User: The target is a 5-formyltetrahydrofolate cyclo-ligase from Bacilli.

Target sequence: MIEKAEIRKCAQANYRDYLTGHGSYAMQALVQIVTGLPAWQKAQRVALTLSQTGELPTQLLIETALLQGKDVFLPRVAPKRQLEFIPINQDTTYERHPYGMLEPVGTPLSEVEQLDFVLVPGLAYSQAGDRVGFGGGYYDRFLIRVPNAATVGVTLPANYYPTPIWPVEVCDYRVQTVRLLKGVQQQDDENS

Starting minibinder: MDDEDYKHIFLIQVANQVAETNPKFFKEFEKNVDTGTVKELLELFKKYGKDDEASKEVFKKFF

Predicted complex (target, then binder):
């Protein structure tokens, strides 16, 4: 067993290495992976993330979702380590909290159980959907409230494990679907 | 406005960075990563994180 902190350390290094020089590619690949999912195509109310440095870049996915006519929601911190989700559009303004979080301005969705699709942020995933997040358990607490939503994690191949090599705890919430950010370059290397 | 939750997320993010290169910090942080309070995380920085470059903003903001 490897402790979650060690998994986070390795996964963060892998993200830093990959995203340095591949950020634009990662942005486009994330759109292709997520919007190609049947669960995405059926979903109307989608919860996405507003990515920070060191995370898979979601800006293009957000824009694509809006152009597809989806109802798009982004997270904001709420009391007691909870998350609330703010509907956004092309005119939404964002505020940077003094502690560095960038958050949408708006009135939160009152019934989060109406969400159809959740892109779940995470550093490492197992094939069965076990997740190592950034710490604090924010999404683990939130996902209990949306048991009927399709839940999706996307990560690098280096951060993906056939089985979890970390201790999975009772409070850890599994995502339903895990996809890997694989490049066309990986396929092209096979044919070089 | 509940700054406590924003402080918590910030401290977790910095703690993950410090833990990459500080073994004593890492060992104590892994015990608290999912359940630690803001107070507990700040004590961790105070005891084990003083000399880490990544901790500068924590000490500026909280100490």
């Amino acid at each position: 067993m490897i402790e979650k902190a060690e998994i986070r350390k390795c996964a963060q290094a892998n993200y830093r290495d990959y995203l340095t020089g591949h950020g634009s590619y990662a942005m486009q690949a994330l759109v292709q992976i997520v919007t190609g999912l049947p669960a995405w195509q059926k979903a109307q109310r989608v919860a996405l993330t507003l990515s920070q440095t060191g995370e898979l870049p979601t800006q293009l996915l957000i824009e694509t979702a809006l152009l597809q006519g989806k109802d798009v929601f982004l997270p904001r911190v709420a009391p007691k380590r909870q998350l609330e989700f703010i509907p956004i559009n092309q005119d939404t303004t964002y505020e940077r909290h003094p502690y560095g979080m960038l958050e949408p301005v708006g009135t939160p969705l009152s019934e989060v159980e109406q969400l159809d699709f959740v892109l779940v942020p995470g550093l490492a995933y197992s094939q069965a959907g076990d997740r190592v997040g950034f710490g604090g358990g924010y999404y683990d607490r939130f996902l209990i409230r949306v048991p009927n939503a399709a839940t999706v994690g996307v990560t690098l191949p280096a951060n993906y494990y056939p089985t979890p090599i970390w201790p999975v705890e009772v409070c850890d919430y599994r995502v339903q679907t895990v996809r890997l950010l694989k490049g066309v370059q990986q396929q092209d290397d096979e044919n070089s | 406005m509940d700054d406590e939750d924003y402080k918590h997320i910030f401290l977790i993010q910095v703690a993950n960075q410090v833990a990459e290169t500080n073994p004593k910090f890492f060992k104590e942080f892994e015990k608290n990563v999912d359940t630690g309070t803001v107070k507990e995380l700040l004590e961790l920085f105070k005891k084990y994180g003083k000399d880490d470059e990544a901790s500068k903003e924590v000490f500026k903001k909280f100490f």

Model: All structures and binding effects here are predicted, not measured, and may be mistaken.

User: Does Y6R make this a better binder?

Model: No, it is predicted to be no different. With tyrosine or arginine at this spot in helix 1, the binder has no reliable placement on the target, so there are no contacts to compare. The parent sequence stays.

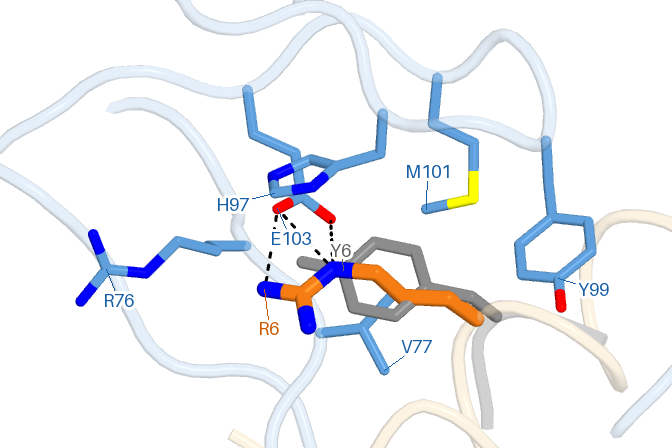
Y6R near the target's Val77, His97 and Tyr99, with the old side chain gray, the new one orange and target residues blue. Only one of the repeated predictions is pictured each time, with dashes for its possible hydrogen bonds; the text goes by what most predictions agree on, which may be fewer bonds.

User: Before I order E30L, does it hurt binding?

Model: Yes, predicted binding suffers, and the edit is dropped. Helix 2 trades a charge for a hydrocarbon side chain, but neither version docks convincingly, so the cause is unclear.

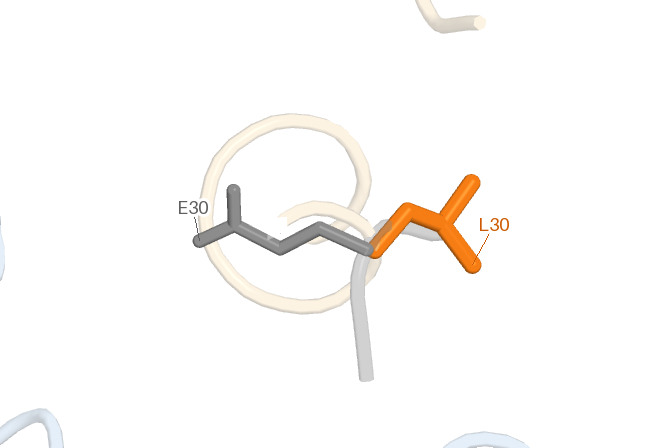
E30L, with the old binder laid onto the new pose and no target residue near enough to draw.

User: Does the D5S variant hold onto the target as well as before?

Model: Yes, and it is expected to hold better. The binder now adopts a definite pose. Ser5 in helix 1 hydrogen-bonds to the backbone of the target's Ala78 and Arg81, while its own backbone bonds to the target's Tyr138. A small, neutral hydroxyl probably fits against backbone more easily than a carboxylate. This becomes the parent sequence.

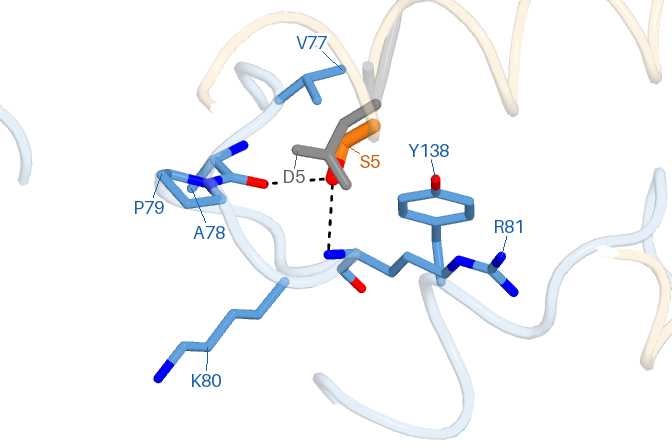
D5S beside the target's Ala78, Arg81 and Tyr138.

User: Does Q13R improve the binder?

Model: Yes, the predicted gain is large, and the edit is kept. Gln13 in helix 1 only grazes the target's Gln52, whereas Arg13 hydrogen-bonds to it and lies against Met101, likely thanks to its longer reach. Contacts shift elsewhere too: the binder's Glu20 meets the target's Lys9, and Glu30 leaves the target's Glu3 to rest on Ala5 and form a salt bridge with Arg8.

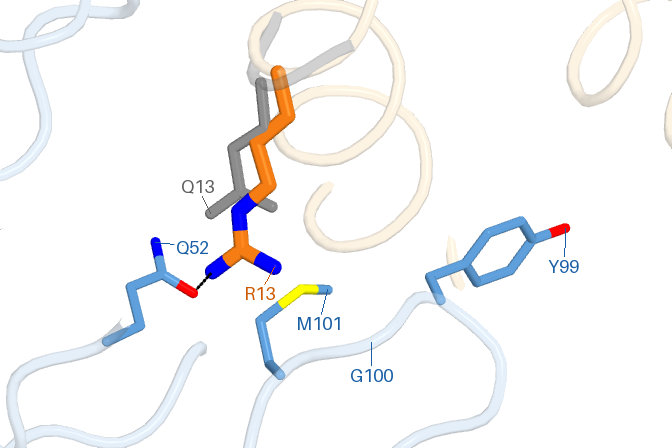
Q13R with the target's Gln52 and Met101.

User: Would K7D+E30D+V33E hurt binding?

Model: Yes, badly in the prediction, so the parent sequence stands. Asp7 in helix 1 keeps lysine's contact with the target's Tyr99 and adds a hydrogen bond. But Asp30 loses the bridge to the target's Arg8 and sits near Glu3, while loop residue Glu33 approaches the target's Glu169. Repulsion between acids is a plausible cause, though no edit can be blamed individually.

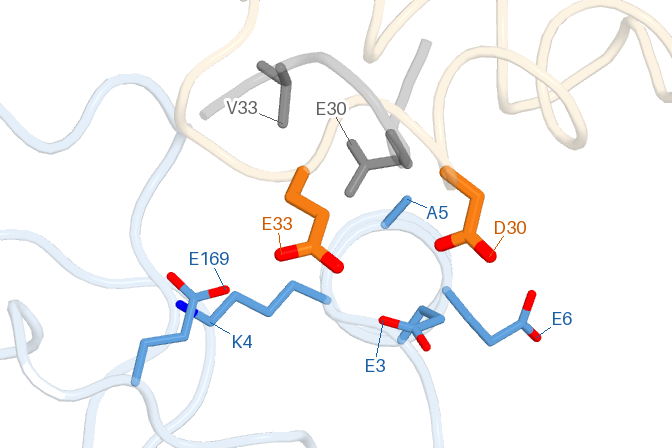
E30D+V33E near the target's Glu3, Ala5 and Glu169, with the old binder laid onto the new pose.

User: Does the E30N variant hold on as well as the parent sequence?

Model: No, its modelled hold is far weaker, and it is discarded. Asn30 hardly reaches the target's Ala5 and loses Arg8, which pairs with the binder's Asp34 instead. The binder's Arg13 also leaves the target's Met101. Asparagine may be too short to stand in for glutamate.

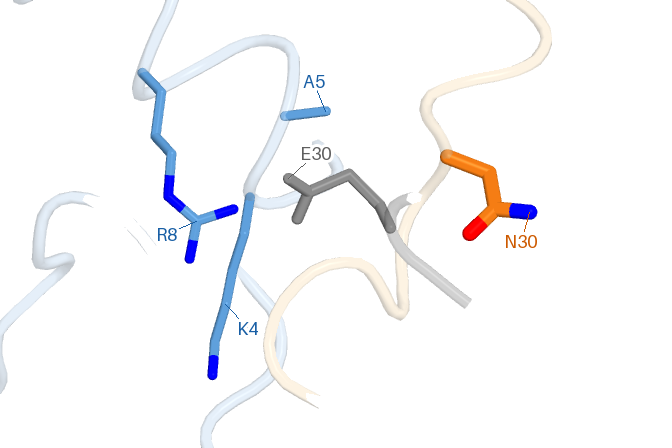
E30N with the target's Lys4, Ala5 and Arg8.

User: Does F10Y make a better binder?

Model: No, a much worse one by prediction, so the parent sequence is unchanged. Either ring at this helix 1 position leans on the target's Tyr99, which leaves the loss unexplained locally. Farther off, the binder's Glu20 parts from the target's Lys9 and Glu30 nears the target's Glu3, hinting at a less favorable pose.

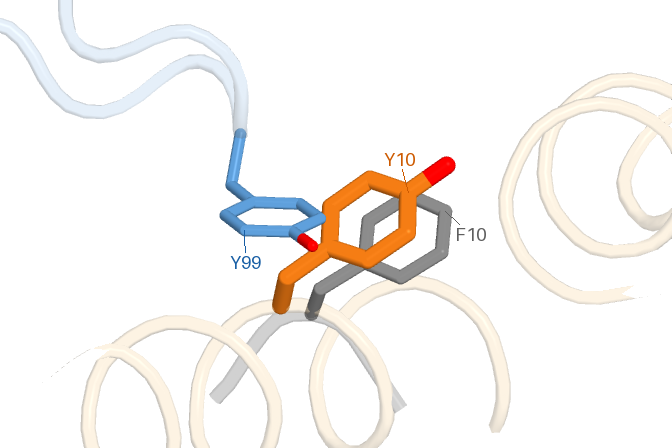
F10Y beside the target's Tyr99.

User: Before I order F10Y+F25L+E30Q, does it hurt binding?

Model: No, it is predicted to help, and this becomes the parent sequence. Tyr10 still meets the target's Tyr99, and position 25 in helix 2 makes no lasting target contact before or after. Gln30 stays on the target's Ala5 and replaces the Arg8 salt bridge with a hydrogen bond, while the binder's Val33 settles against the target's Gly135.

Glutamine retains glutamate's reach without its charge, which may suit a spot near both the target's Arg8 and Glu3. Since F10Y alone fares poorly, the gain presumably involves one or both of the other edits.

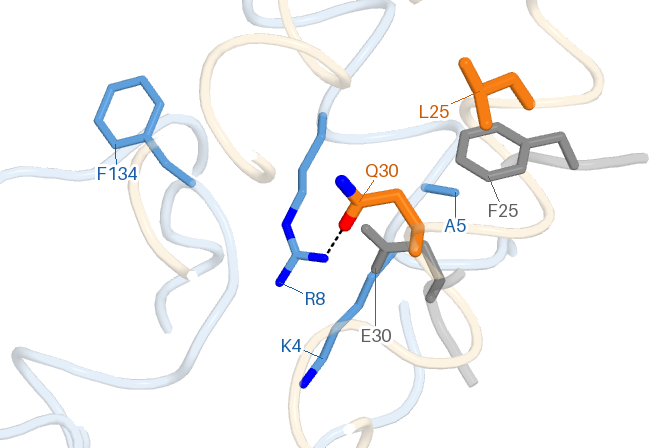
F25L+E30Q with the target's Ala5, Arg8 and Phe134.

User: Does the G36E variant hold on as well?

Model: No, it is expected to hold far less well and is dropped. The backbone of loop residue Gly36 hydrogen-bonds to the target's Arg81, but with glutamate the whole pose becomes uncertain. The loop may need a backbone shape that glycine adopts most easily.

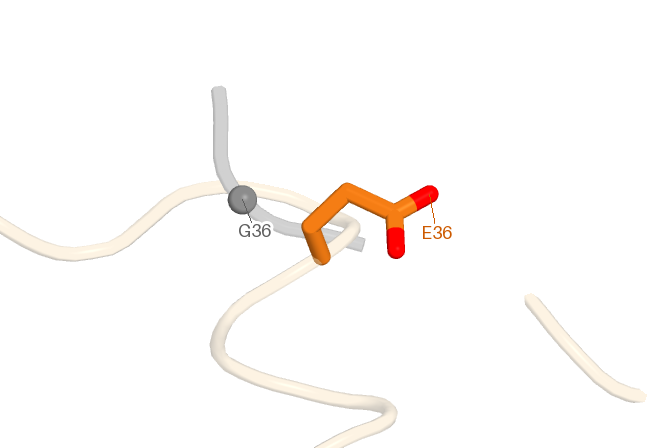
G36E, with the variant laid onto the earlier pose and no target residue near enough to draw.

User: Does A19I+E20A+G36S improve the binder?

Model: No, it is predicted to be much worse, and the parent sequence stays. In helix 1, Ala19 normally touches the target's Lys9, and Glu20 forms a salt bridge with the target's Arg16. The variant removes that acid and the loop glycine together and has no dependable pose, so each edit's share is unknown.

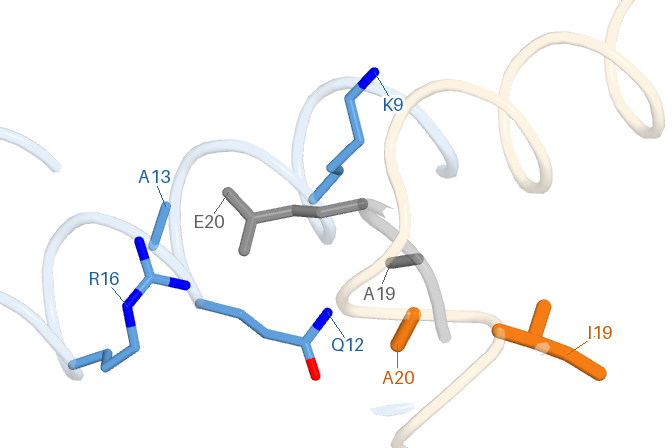
A19I+E20A near the target's Lys9, Gln12 and Arg16, with the variant laid onto the earlier pose.

User: Would A19I alone hurt binding?

Model: Yes, computed binding suffers, though less severely, and it is not kept. Ile19 retains the target's Lys9 and adds Gln12, to which the binder's Asn16 now hydrogen-bonds. These added contacts don't explain the loss; perhaps the branched side chain suits the helix less well than alanine.

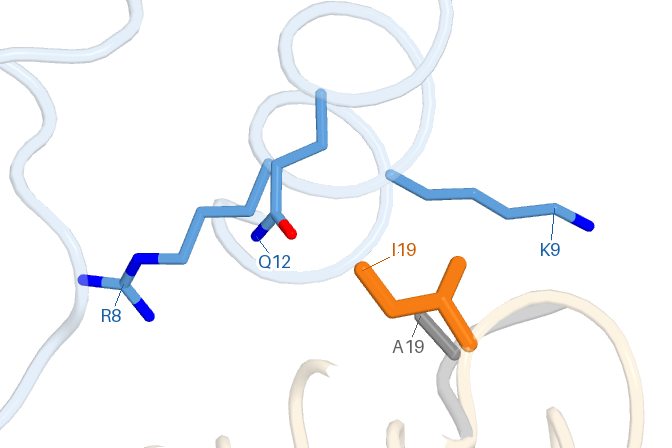
A19I against the target's Lys9 and Gln12.

User: Does the I12W+N16Q+V33L variant hold on as well as before?

Model: No, its predicted hold is far poorer, with no trustworthy placement, so it is set aside. In the parent sequence, Ile12 in helix 1 skims the target's Phe134 to Gly136 loop, Asn16 bonds to Phe134's backbone, and Val33 rests on Gly135. Every replacement is larger, so together they may crowd that loop.

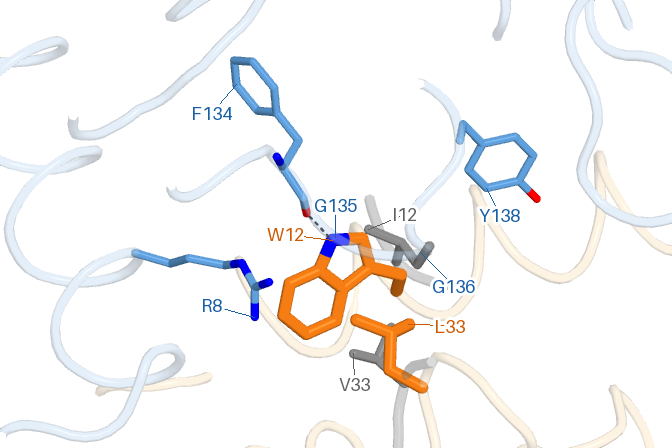
I12W+V33L near the target's Phe134, Gly135, Gly136 and Tyr138.

User: Does T37M make a better binder?

Model: No, the prediction is much worse, and the edit is dropped. Loop residue Thr37 brushes the target's Arg81, while Met37 finds no stable partner. The binder's Tyr6 also loses its hydrogen bond to the backbone of the target's Val77. Threonine may help shape the loop, but its faint contact hardly explains so large a loss.

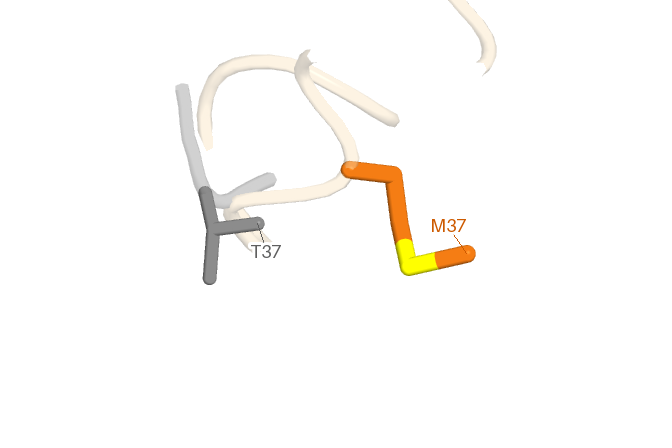
T37M, with the old binder laid onto the new pose and no target residue near enough to draw.

User: Before I order I9L+F26M+V38L, does it hurt binding?

Model: Yes, modelled binding weakens, so the parent sequence remains. Like the residues they replace, Leu9 in helix 1 nestles against the target's Val77, Met101 and Tyr138, Met26 in helix 2 meets Ala5, and Leu38 in helix 3 grazes Arg81. The unchanged contacts offer no explanation.

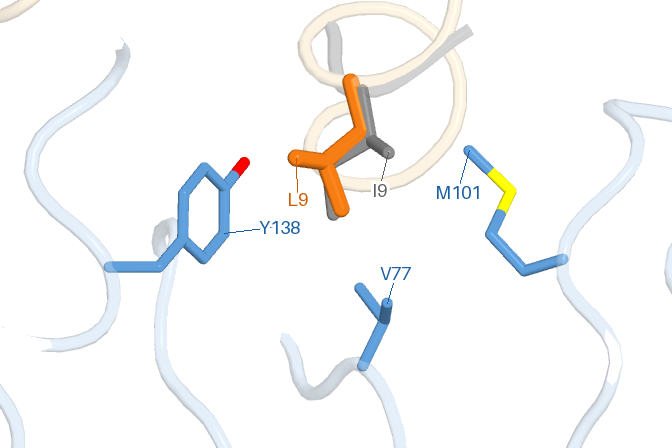
I9L among the target's Val77, Met101 and Tyr138.

User: Does the S5R+I9Y+D34G variant hold on as well?

Model: No, it is expected to hold far less well, lacks a credible pose and is discarded. It puts bulky side chains in place of Ser5, which bonds to target backbone, and Ile9, which fills a hydrophobic patch. It also removes loop residue Asp34, which bonds to the target's Arg81 and Gly136, albeit near the like-charged Glu169. Any of these edits could be responsible.

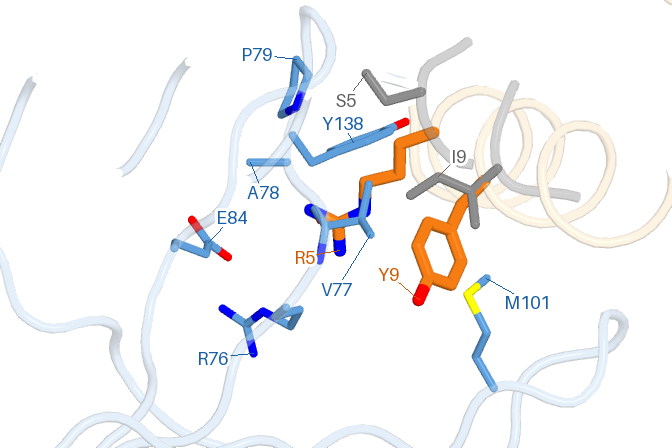
S5R+I9Y near the target's Val77, Ala78, Met101 and Tyr138.

User: Which candidate is best overall, and what does this target want?

Model: The best carries D5S+F10Y+Q13R+F25L+E30Q, with a confidently modelled interface and far better predicted binding than the start.

Final sequence: MDDESYKHIYLIRVANQVAETNPKLFKEFQKNVDTGTVKELLELFKKYGKDDEASKEVFKKFF

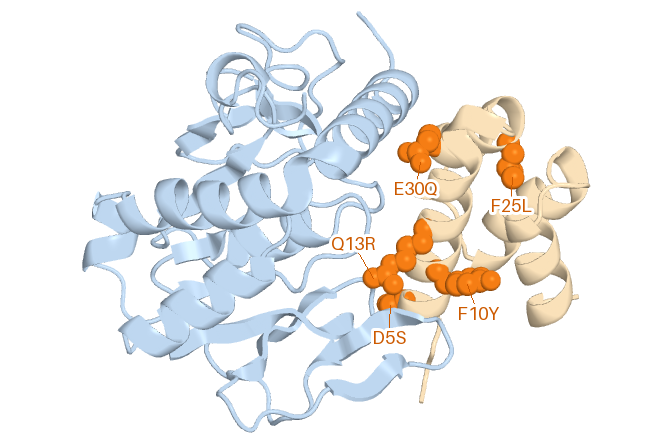
The final complex, with the target pale blue, the binder pale orange and side chains that differ from the start as orange spheres.

The predictions favor an interface led by the binder's helix 1. The best evidence supports a small hydroxyl at position 5 for the target backbone around Ala78 and Arg81, and a long arginine at 13 against the target's Met101. Between them, Tyr6 and Ile9 cover the target's Val77 and Met101, and His8 bonds to Arg81 and Tyr138. The binder's Lys7, Tyr10 and helix 4 residues Lys61 and Phe62 surround the target's Tyr99.

Farther along, they favor a small Ala19, an acid at 20 facing the target's Arg16, and a long polar side chain at 30 that reaches the target's Arg8. They argue against shortening residue 30 or replacing Gly36 or Thr37. More tentatively, since these edits come in groups, avoid adding acids near the target's Glu3 and Glu169 or bulk against its Phe134 to Gly136 loop.